Reading a nanobody interface on aldoketomutase

The target was aldoketomutase from the Terrabacteria group, possibly a single domain of that enzyme.

Target sequence: MSFKMIHENYNVSDLDKSIKFYNDALDLHEVRRKTTDDFIIAYLSNDSSDFELELTWLKEHPQAYDLGECEFHLAFKADDYKAAHKKHEEMGCICFENPEMGIYFIEDPDGYWLEILP

The starting binder was a nanobody of 124 residues: QVQLQESGGGLVQAGGSLKLSCTASGLTFSDTPTGWFRQIARKKREFVASINYRTGYTNYLDSVKGRFIISRDDAKNTLYLQMNSLKPEDTAVYYCAATDKSYFNRKEEDVAYWGQGTQVTVSS

This is the structural model for those sequences.
Amino acid sequence: MSFKMIHENYNVSDLDKSIKFYNDALDLHEVRRKTTDDFIIAYLSNDSSDFELELTWLKEHPQAYDLGECEFHLAFKADDYKAAHKKHEEMGCICFENPEMGIYFIEDPDGYWLEILP
Amino acid sequence: QVQLQESGGGLVQAGGSLKLSCTASGLTFSDTPTGWFRQIARKKREFVASINYRTGYTNYLDSVKGRFIISRDDAKNTLYLQMNSLKPEDTAVYYCAATDKSYFNRKEEDVAYWGQGTQVTVSS
Repeated sequence: MSFKMIHENYNVSDLDKSIKFYNDALDLHEVRRKTTDDFIIAYLSNDSSDFELELTWLKEHPQAYDLGECEFHLAFKADDYKAAHKKHEEMGCICFENPEMGIYFIEDPDGYWLEILP
Repeated sequence: QVQLQESGGGLVQAGGSLKLSCTASGLTFSDTPTGWFRQIARKKREFVASINYRTGYTNYLDSVKGRFIISRDDAKNTLYLQMNSLKPEDTAVYYCAATDKSYFNRKEEDVAYWGQGTQVTVSS
């Protein structure tokens, strides 16, 4: 018996803005969507993994989310780390760098941290 | 109504320093993506520096990195640009800028609010 990691969810205040960010910054695209009267869930991925990033918009929570201490992140391996860094620098989304470890983080529109590794 | 007002420009000898200030009404630097652009004569305005309003991470144009320092004072709602080791090629009109997008990127087209600009002239 085994378990497979299949998705991570982020609640977001502006779904279209978040989808655009993940498309522009990380080459993720919407692969499916669930829509109800009360919420929308967009599932993002790319061709490199079965894993999905789930973006949830709640009709009754239109304001920004308090992420607390925000001591969590989702990591992405970049096939061209130098080009990725320059792209994210020009977008203005880099929020932290650790040159000693050779990594940096970008921040999505709601403040969720994404780690970028070579 | 958003208004941005720069100050602190002037004439300075090469190797000198200036500190620019930007005050704002109608927005708060601690919750808005902001930064500085400059315009060298007859050219598009070019990105100079930005500061991430959530984390304080700073981003700089390569040619000013190590010489310019962006900062802010949240109590005074004021954005600063400390310019050290000034060179004649830094001569420009410097603009305080803010965007209504999620990030202060390097495209002048994405700026929503501009200040009036302050002239910095560096003589050799």

The site on the target comprised helical residues (Lys17, Phe21, Glu89 to Met91), strand residues (Cys95 to Glu97, Glu107, Asp108, Gly111, Trp113) and loop residues (Gly92 to Ile94, Pro109, Asp110). Numbering runs sequentially along each chain, without an antibody scheme, and every mutation was in the binder. All structures and outcomes were computed, with effects judged at the predicted interface and never measured.

1. Arg54 to Asp and Thr55 to Asp in CDR2, with Arg106 to Lys in CDR3, were expected to reduce affinity sharply. Arg54 had formed a salt bridge with target Glu107, Thr55 had hydrogen bonded to the target's Cys95 backbone, and Arg106 had lain against target Glu90. The variant had no reliable pose, but placing new acids near a glutamate plausibly turned attraction into repulsion. The starting design was retained.

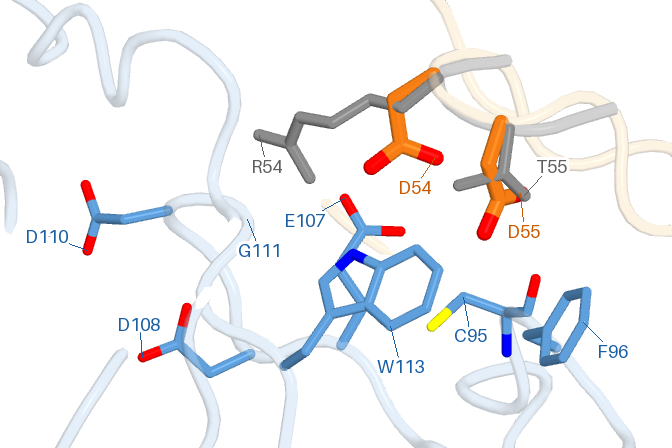
Arg54 to Asp and Thr55 to Asp, overlaid on the earlier pose near target Cys95, Glu107 and Trp113, with old side chains gray, new ones orange and target residues blue. Dashes in these pictures mark polar contacts in a single prediction; the discussion ignores those that don't recur across predictions.

2. Tyr57 to Trp, Tyr103 to Arg and Arg106 to Gln were together expected to hurt badly. In CDR2, Tyr57 had covered target Ile94 to Phe96 and hydrogen bonded to Glu97. In CDR3, Tyr103 had rested against target Phe21, Gly92 and Cys93, a largely nonpolar patch that may suit a charged arginine poorly. The variant could not be placed with confidence and was dropped.

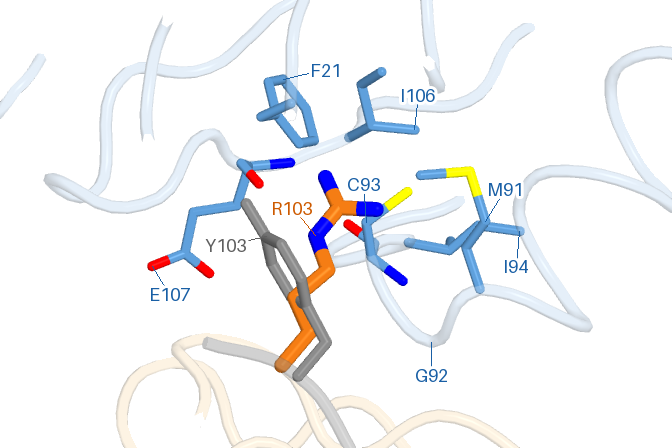
Tyr103 to Arg, overlaid on the earlier pose beside target Phe21, Gly92 and Cys93.

3. A large loss of affinity was expected from Arg54 to Lys with Thr55 to Gln, and no dependable pose emerged. Lysine kept the positive charge, but lacks the broad guanidinium group of Arg54, which had engaged target Glu107 and the Pro109 backbone. Glutamine may have been too long for the place Thr55 held against target Cys95 and Trp113. Neither was kept.

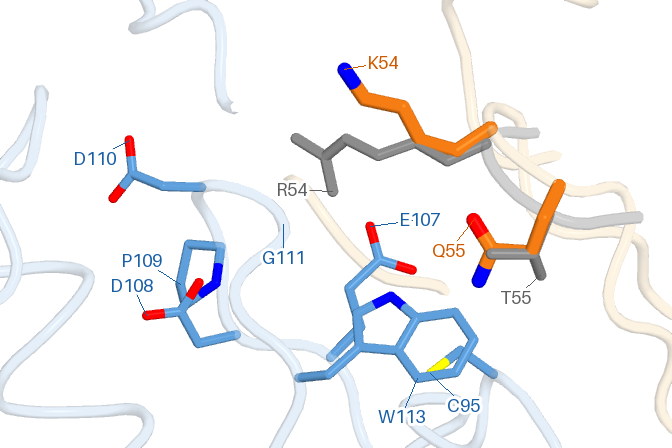
Arg54 to Lys and Thr55 to Gln, overlaid on the earlier pose near target Cys95, Glu107 and Trp113.

4. Asp31 to Lys, Ser102 to Ala, Tyr103 to Phe and Asn105 to Gly were expected to enhance affinity. Phe103 lost the tyrosine's hydrogen bonds to the target backbone, but kept its packing and extended it to target Asp108 and Pro109, suggesting that a plain ring suited this patch. Ala102 still met target Pro109, Gly105 only grazed target Met91 where asparagine had packed, and position 31 in CDR1 made no lasting contact. Credit could not be divided, and all four were carried forward.

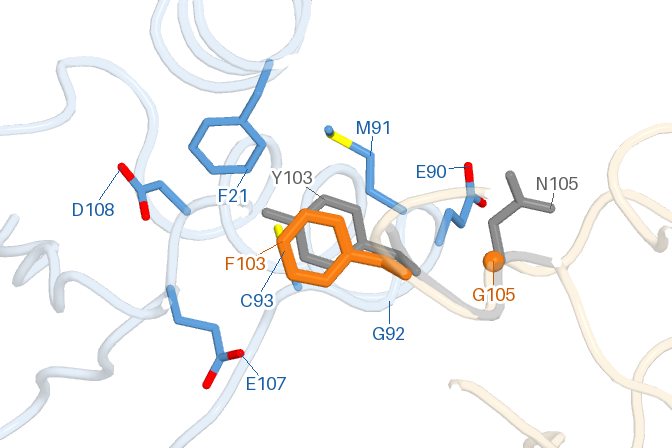
Tyr103 to Phe and Asn105 to Gly, with target Phe21, Met91, Gly92 and Cys93.

5. Phe29 to Leu, Thr34 to Val, Tyr53 to Arg and Phe103 to Tyr were expected to hurt relative to variant 4, now the best design so far. The restored tyrosine hydrogen bonded to the target's Glu107 backbone but no longer packed against Glu107 or Asp108, perhaps a poor trade. Arg53 merely brushed target Pro109, positions 29 and 34 stayed out of steady contact, and binder Tyr57 gained packing on target Phe96. Variant 4 stayed.

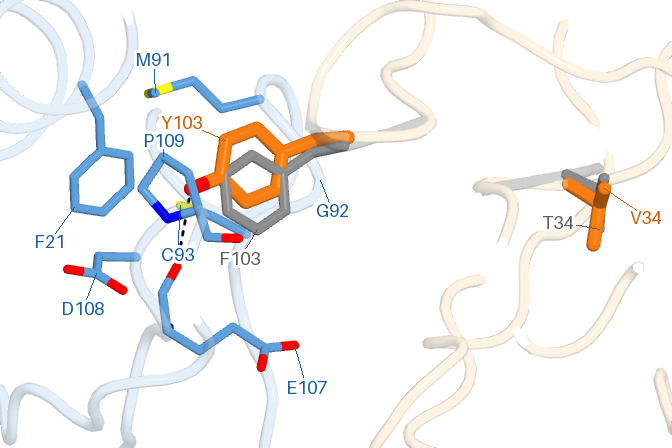
Phe103 to Tyr and Thr34 to Val, with target Phe21, Glu107 and Asp108.

6. Affinity was expected to fall steeply with Asn52 to Arg, Thr55 to Leu, Asp100 to Pro and Phe103 to Tyr. Asn52 had sat lightly against target Ile94, Cys95 and Glu107, and Thr55 against Cys95, so larger side chains may have crowded this strand. Asp100 had only skimmed target Lys17, though proline could have bent CDR3. With no trustworthy pose the cause remained open, and the set was discarded.

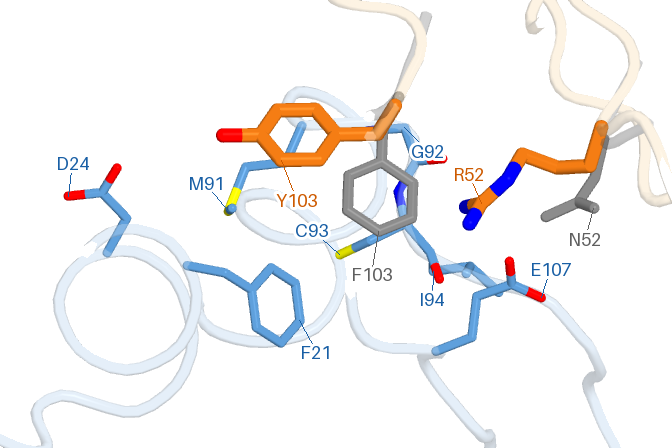
Phe103 to Tyr and Asn52 to Arg, overlaid on the earlier pose near target Phe21, Ile94 and Glu107.

7. Phe29 to Leu, Lys101 to Gln and Gly105 to Ser were expected to help. Gln101 packed against target Pro109, where lysine had made no steady contact. Binder Ala102 traded packing on that proline for a backbone hydrogen bond to it and contact with target Asp110. Binder Thr55 gained target Trp113, while Arg54 lost its contacts with Pro109 and Gly111. Leu29 stayed off the interface and Ser105 was marginal, so better seating of CDR3 is a plausible explanation. This became the best design so far.

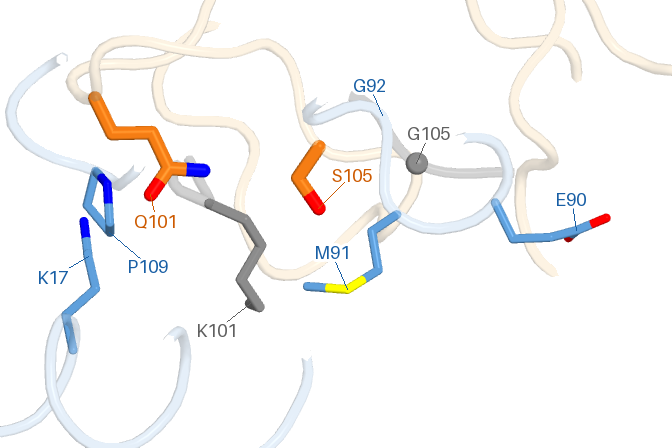
Gly105 to Ser and Lys101 to Gln, with target Lys17, Met91 and Pro109.

8. Asn52 to Lys with Asn59 to Gln was expected to reduce affinity greatly. These CDR2 asparagines had hydrogen bonded to target Glu107 and the Glu89 backbone, respectively. Such bonds depend on reach and direction, so longer side chains may have overshot, even with lysine's apparently suitable charge. No convincing pose was found, and variant 7 remained.

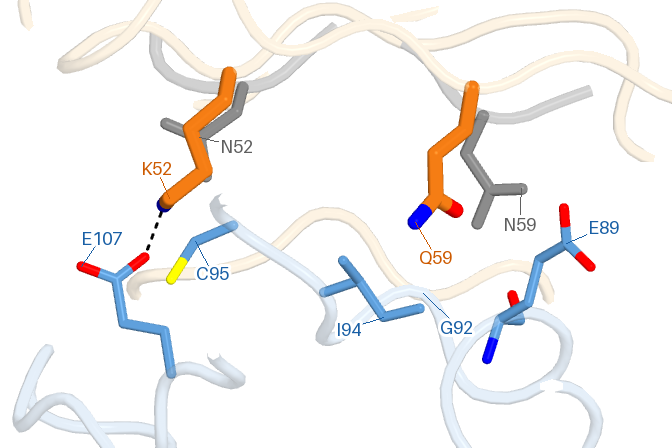
Asn52 to Lys and Asn59 to Gln, with target Glu89, Cys95 and Glu107.

9. Arg54 to Tyr, Asp100 to Ser, Ala102 to Val and Phe103 to Tyr were expected to hurt severely, and were not adopted. Tyrosine could not replace the salt bridge from Arg54 to target Glu107. Branched valine may also have disturbed the close backbone approach of Ala102 to target Pro109. Both ideas remain inferences, since the variant's placement was uncertain.

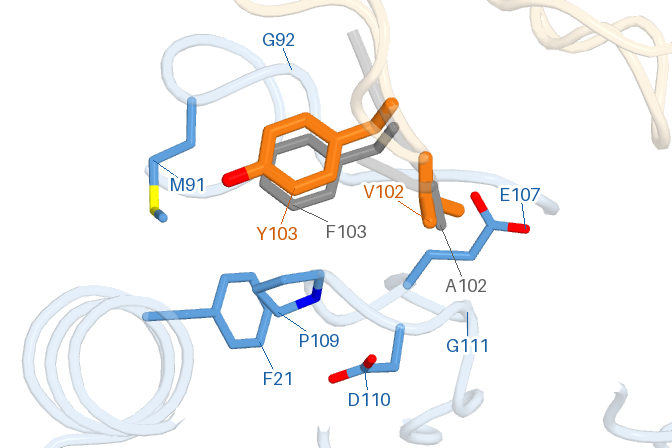
Phe103 to Tyr and Ala102 to Val, with target Phe21, Pro109 and Asp110.

10. A much lower affinity was expected for Arg54 to Ile, Phe103 to Thr and Phe104 to Ser, which gave no reliable pose. The charge facing target Glu107 was gone, and threonine was probably too small to span target Phe21 to Pro109 as Phe103 had. Phe104 had only brushed target Met91 and Gly92. Variant 7 was kept.

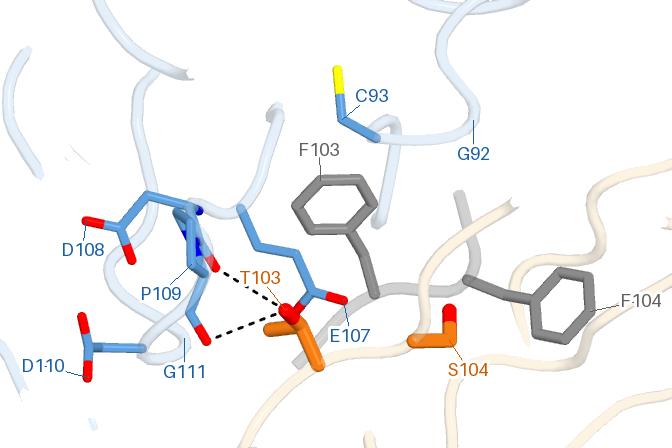
Phe103 to Thr and Phe104 to Ser, with target Gly92, Cys93 and Pro109.

11. Arg54 to Tyr, Thr55 to Leu, Tyr57 to Phe and Phe104 to Tyr were expected to do great harm to affinity. The CDR2 mutations removed the charge paired with target Glu107 and the hydroxyls suited to bonding with target Glu97 and the Cys95 backbone. Greasier side chains probably could not replace these polar links. The model offered no firm pose, and nothing was carried forward.

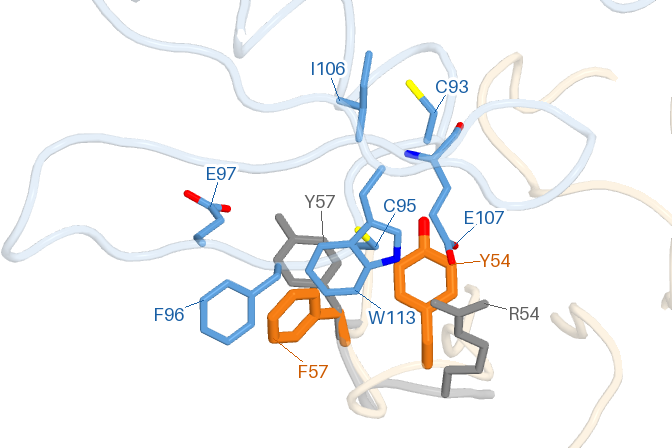
Arg54 to Tyr and Tyr57 to Phe, overlaid on the earlier pose near target Cys95, Glu97 and Glu107.

12. Thr34 to Val in CDR1 with Thr99 to Ser in CDR3 was expected to enhance affinity, making this the best design so far. Neither position touched the target steadily before or after, so contacts did not explain the gain. An indirect effect on loop shape was possible.

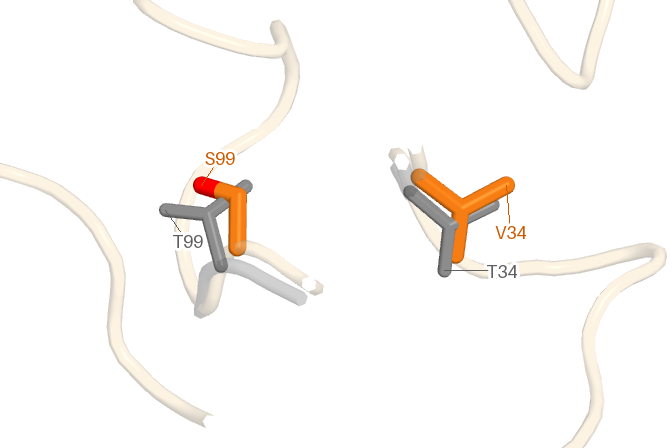
Thr34 to Val and Thr99 to Ser, with no target residue close enough to be drawn.

13. Tyr57 to Gln, Asn59 to Gln and Arg106 to Ile were expected to hurt considerably. Glutamine lacked the ring that Tyr57 had laid on target Ile94, Cys95 and Glu97. Asn59 and Arg106 had both hydrogen bonded to the target's Glu89 backbone, and isoleucine's side chain cannot donate such a bond. No credible pose was obtained, so variant 12 stood.

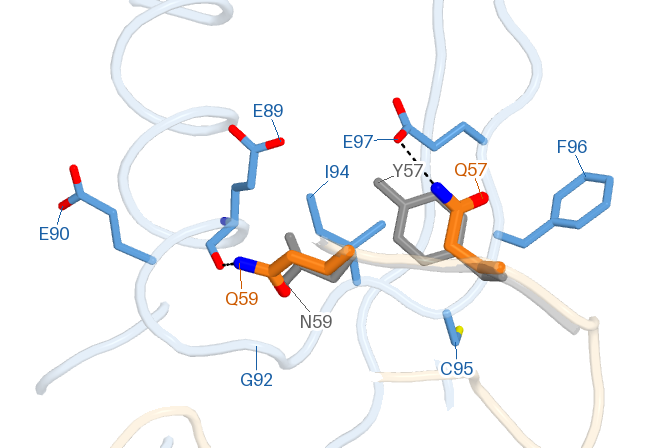
Tyr57 to Gln and Asn59 to Gln, with target Glu89, Ile94, Cys95 and Glu97.

14. A large drop in affinity was expected from Tyr57 to His, Phe103 to Tyr, Ser105 to Gly and Arg106 to Gly. His57 kept its packing but lost the hydrogen bond to target Glu97, Tyr103 shifted from target Gly92 to Glu107, and Gly105 remained marginal. Gly106 made a backbone bond with target Met91, but positions 59 and 106 both lost their bonds to Glu89. New packing by binder Phe47 and Asn59 apparently did not compensate, and the variant was set aside.

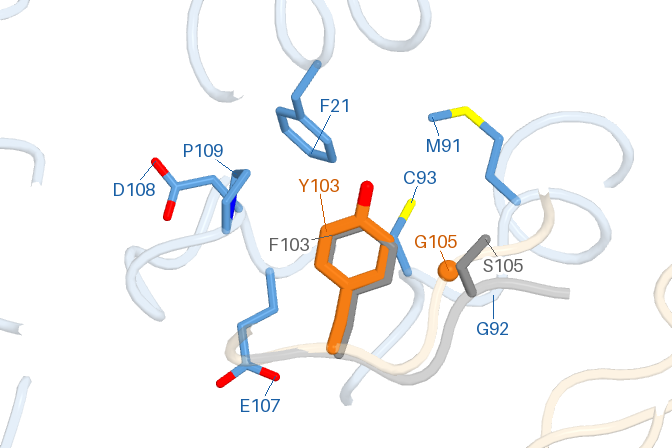
Phe103 to Tyr and Ser105 to Gly, with target Phe21, Met91, Gly92 and Glu107.

15. Gln101 to Gly with Arg106 to Gly was expected to reduce affinity markedly. Gly101 barely reached target Pro109, and binder Ala102 lost contact with target Asp110. Gly106 again bonded to the target's Met91 backbone, giving up the arginine's hold on Glu89, Glu90 and Gly92. Lost side chains and a floppier CDR3 could both have contributed, and neither mutation was kept.

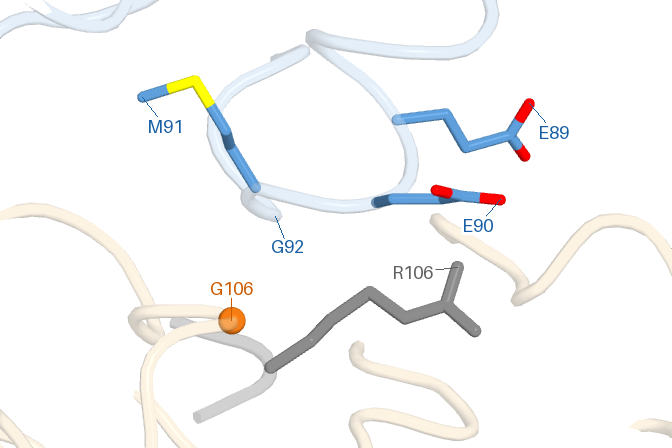
Arg106 to Gly, with target Glu89, Glu90, Met91 and Gly92.

The best design overall was variant 12, which accumulated the mutations of variants 4, 7 and 12. It was expected to bind far better than the start, although its predicted interface was only moderately confident.

Final sequence: QVQLQESGGGLVQAGGSLKLSCTASGLTLSKTPVGWFRQIARKKREFVASINYRTGYTNYLDSVKGRFIISRDDAKNTLYLQMNSLKPEDTAVYYCAASDQAFFSRKEEDVAYWGQGTQVTVSS

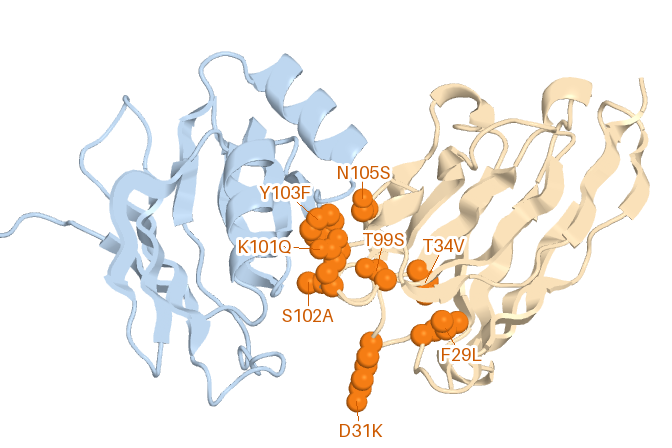
The final complex, with the target pale blue, the binder pale orange and side chains that differ from the start as orange spheres.

Because mutations always came in groups, the preferences at individual positions remain inferences. In CDR2, the predictions favored Asn52 and Arg54 facing target Glu107, a small hydroxyl-bearing Thr55 at target Cys95, the ring and hydroxyl of Tyr57 at target Ile94 to Glu97, and a short Asn59 at the target's Glu89 backbone. In CDR3, they favored neutral Gln101 and small Ala102 by target Pro109, a plain aromatic Phe103 against target Phe21, Gly92 and Cys93, and a long Arg106 by target Glu89 and Glu90.

The final model also paired binder Asp100 with target Lys17 and framework Lys65 with target Glu89, while framework Asp62 lay near that same glutamate, a possible repulsion left untested. The predictions argued against acids near target Glu107, longer substitutes for the short polar residues of CDR2, a return to tyrosine at binder position 103, and any replacement tried for Arg54, Tyr57 or Arg106.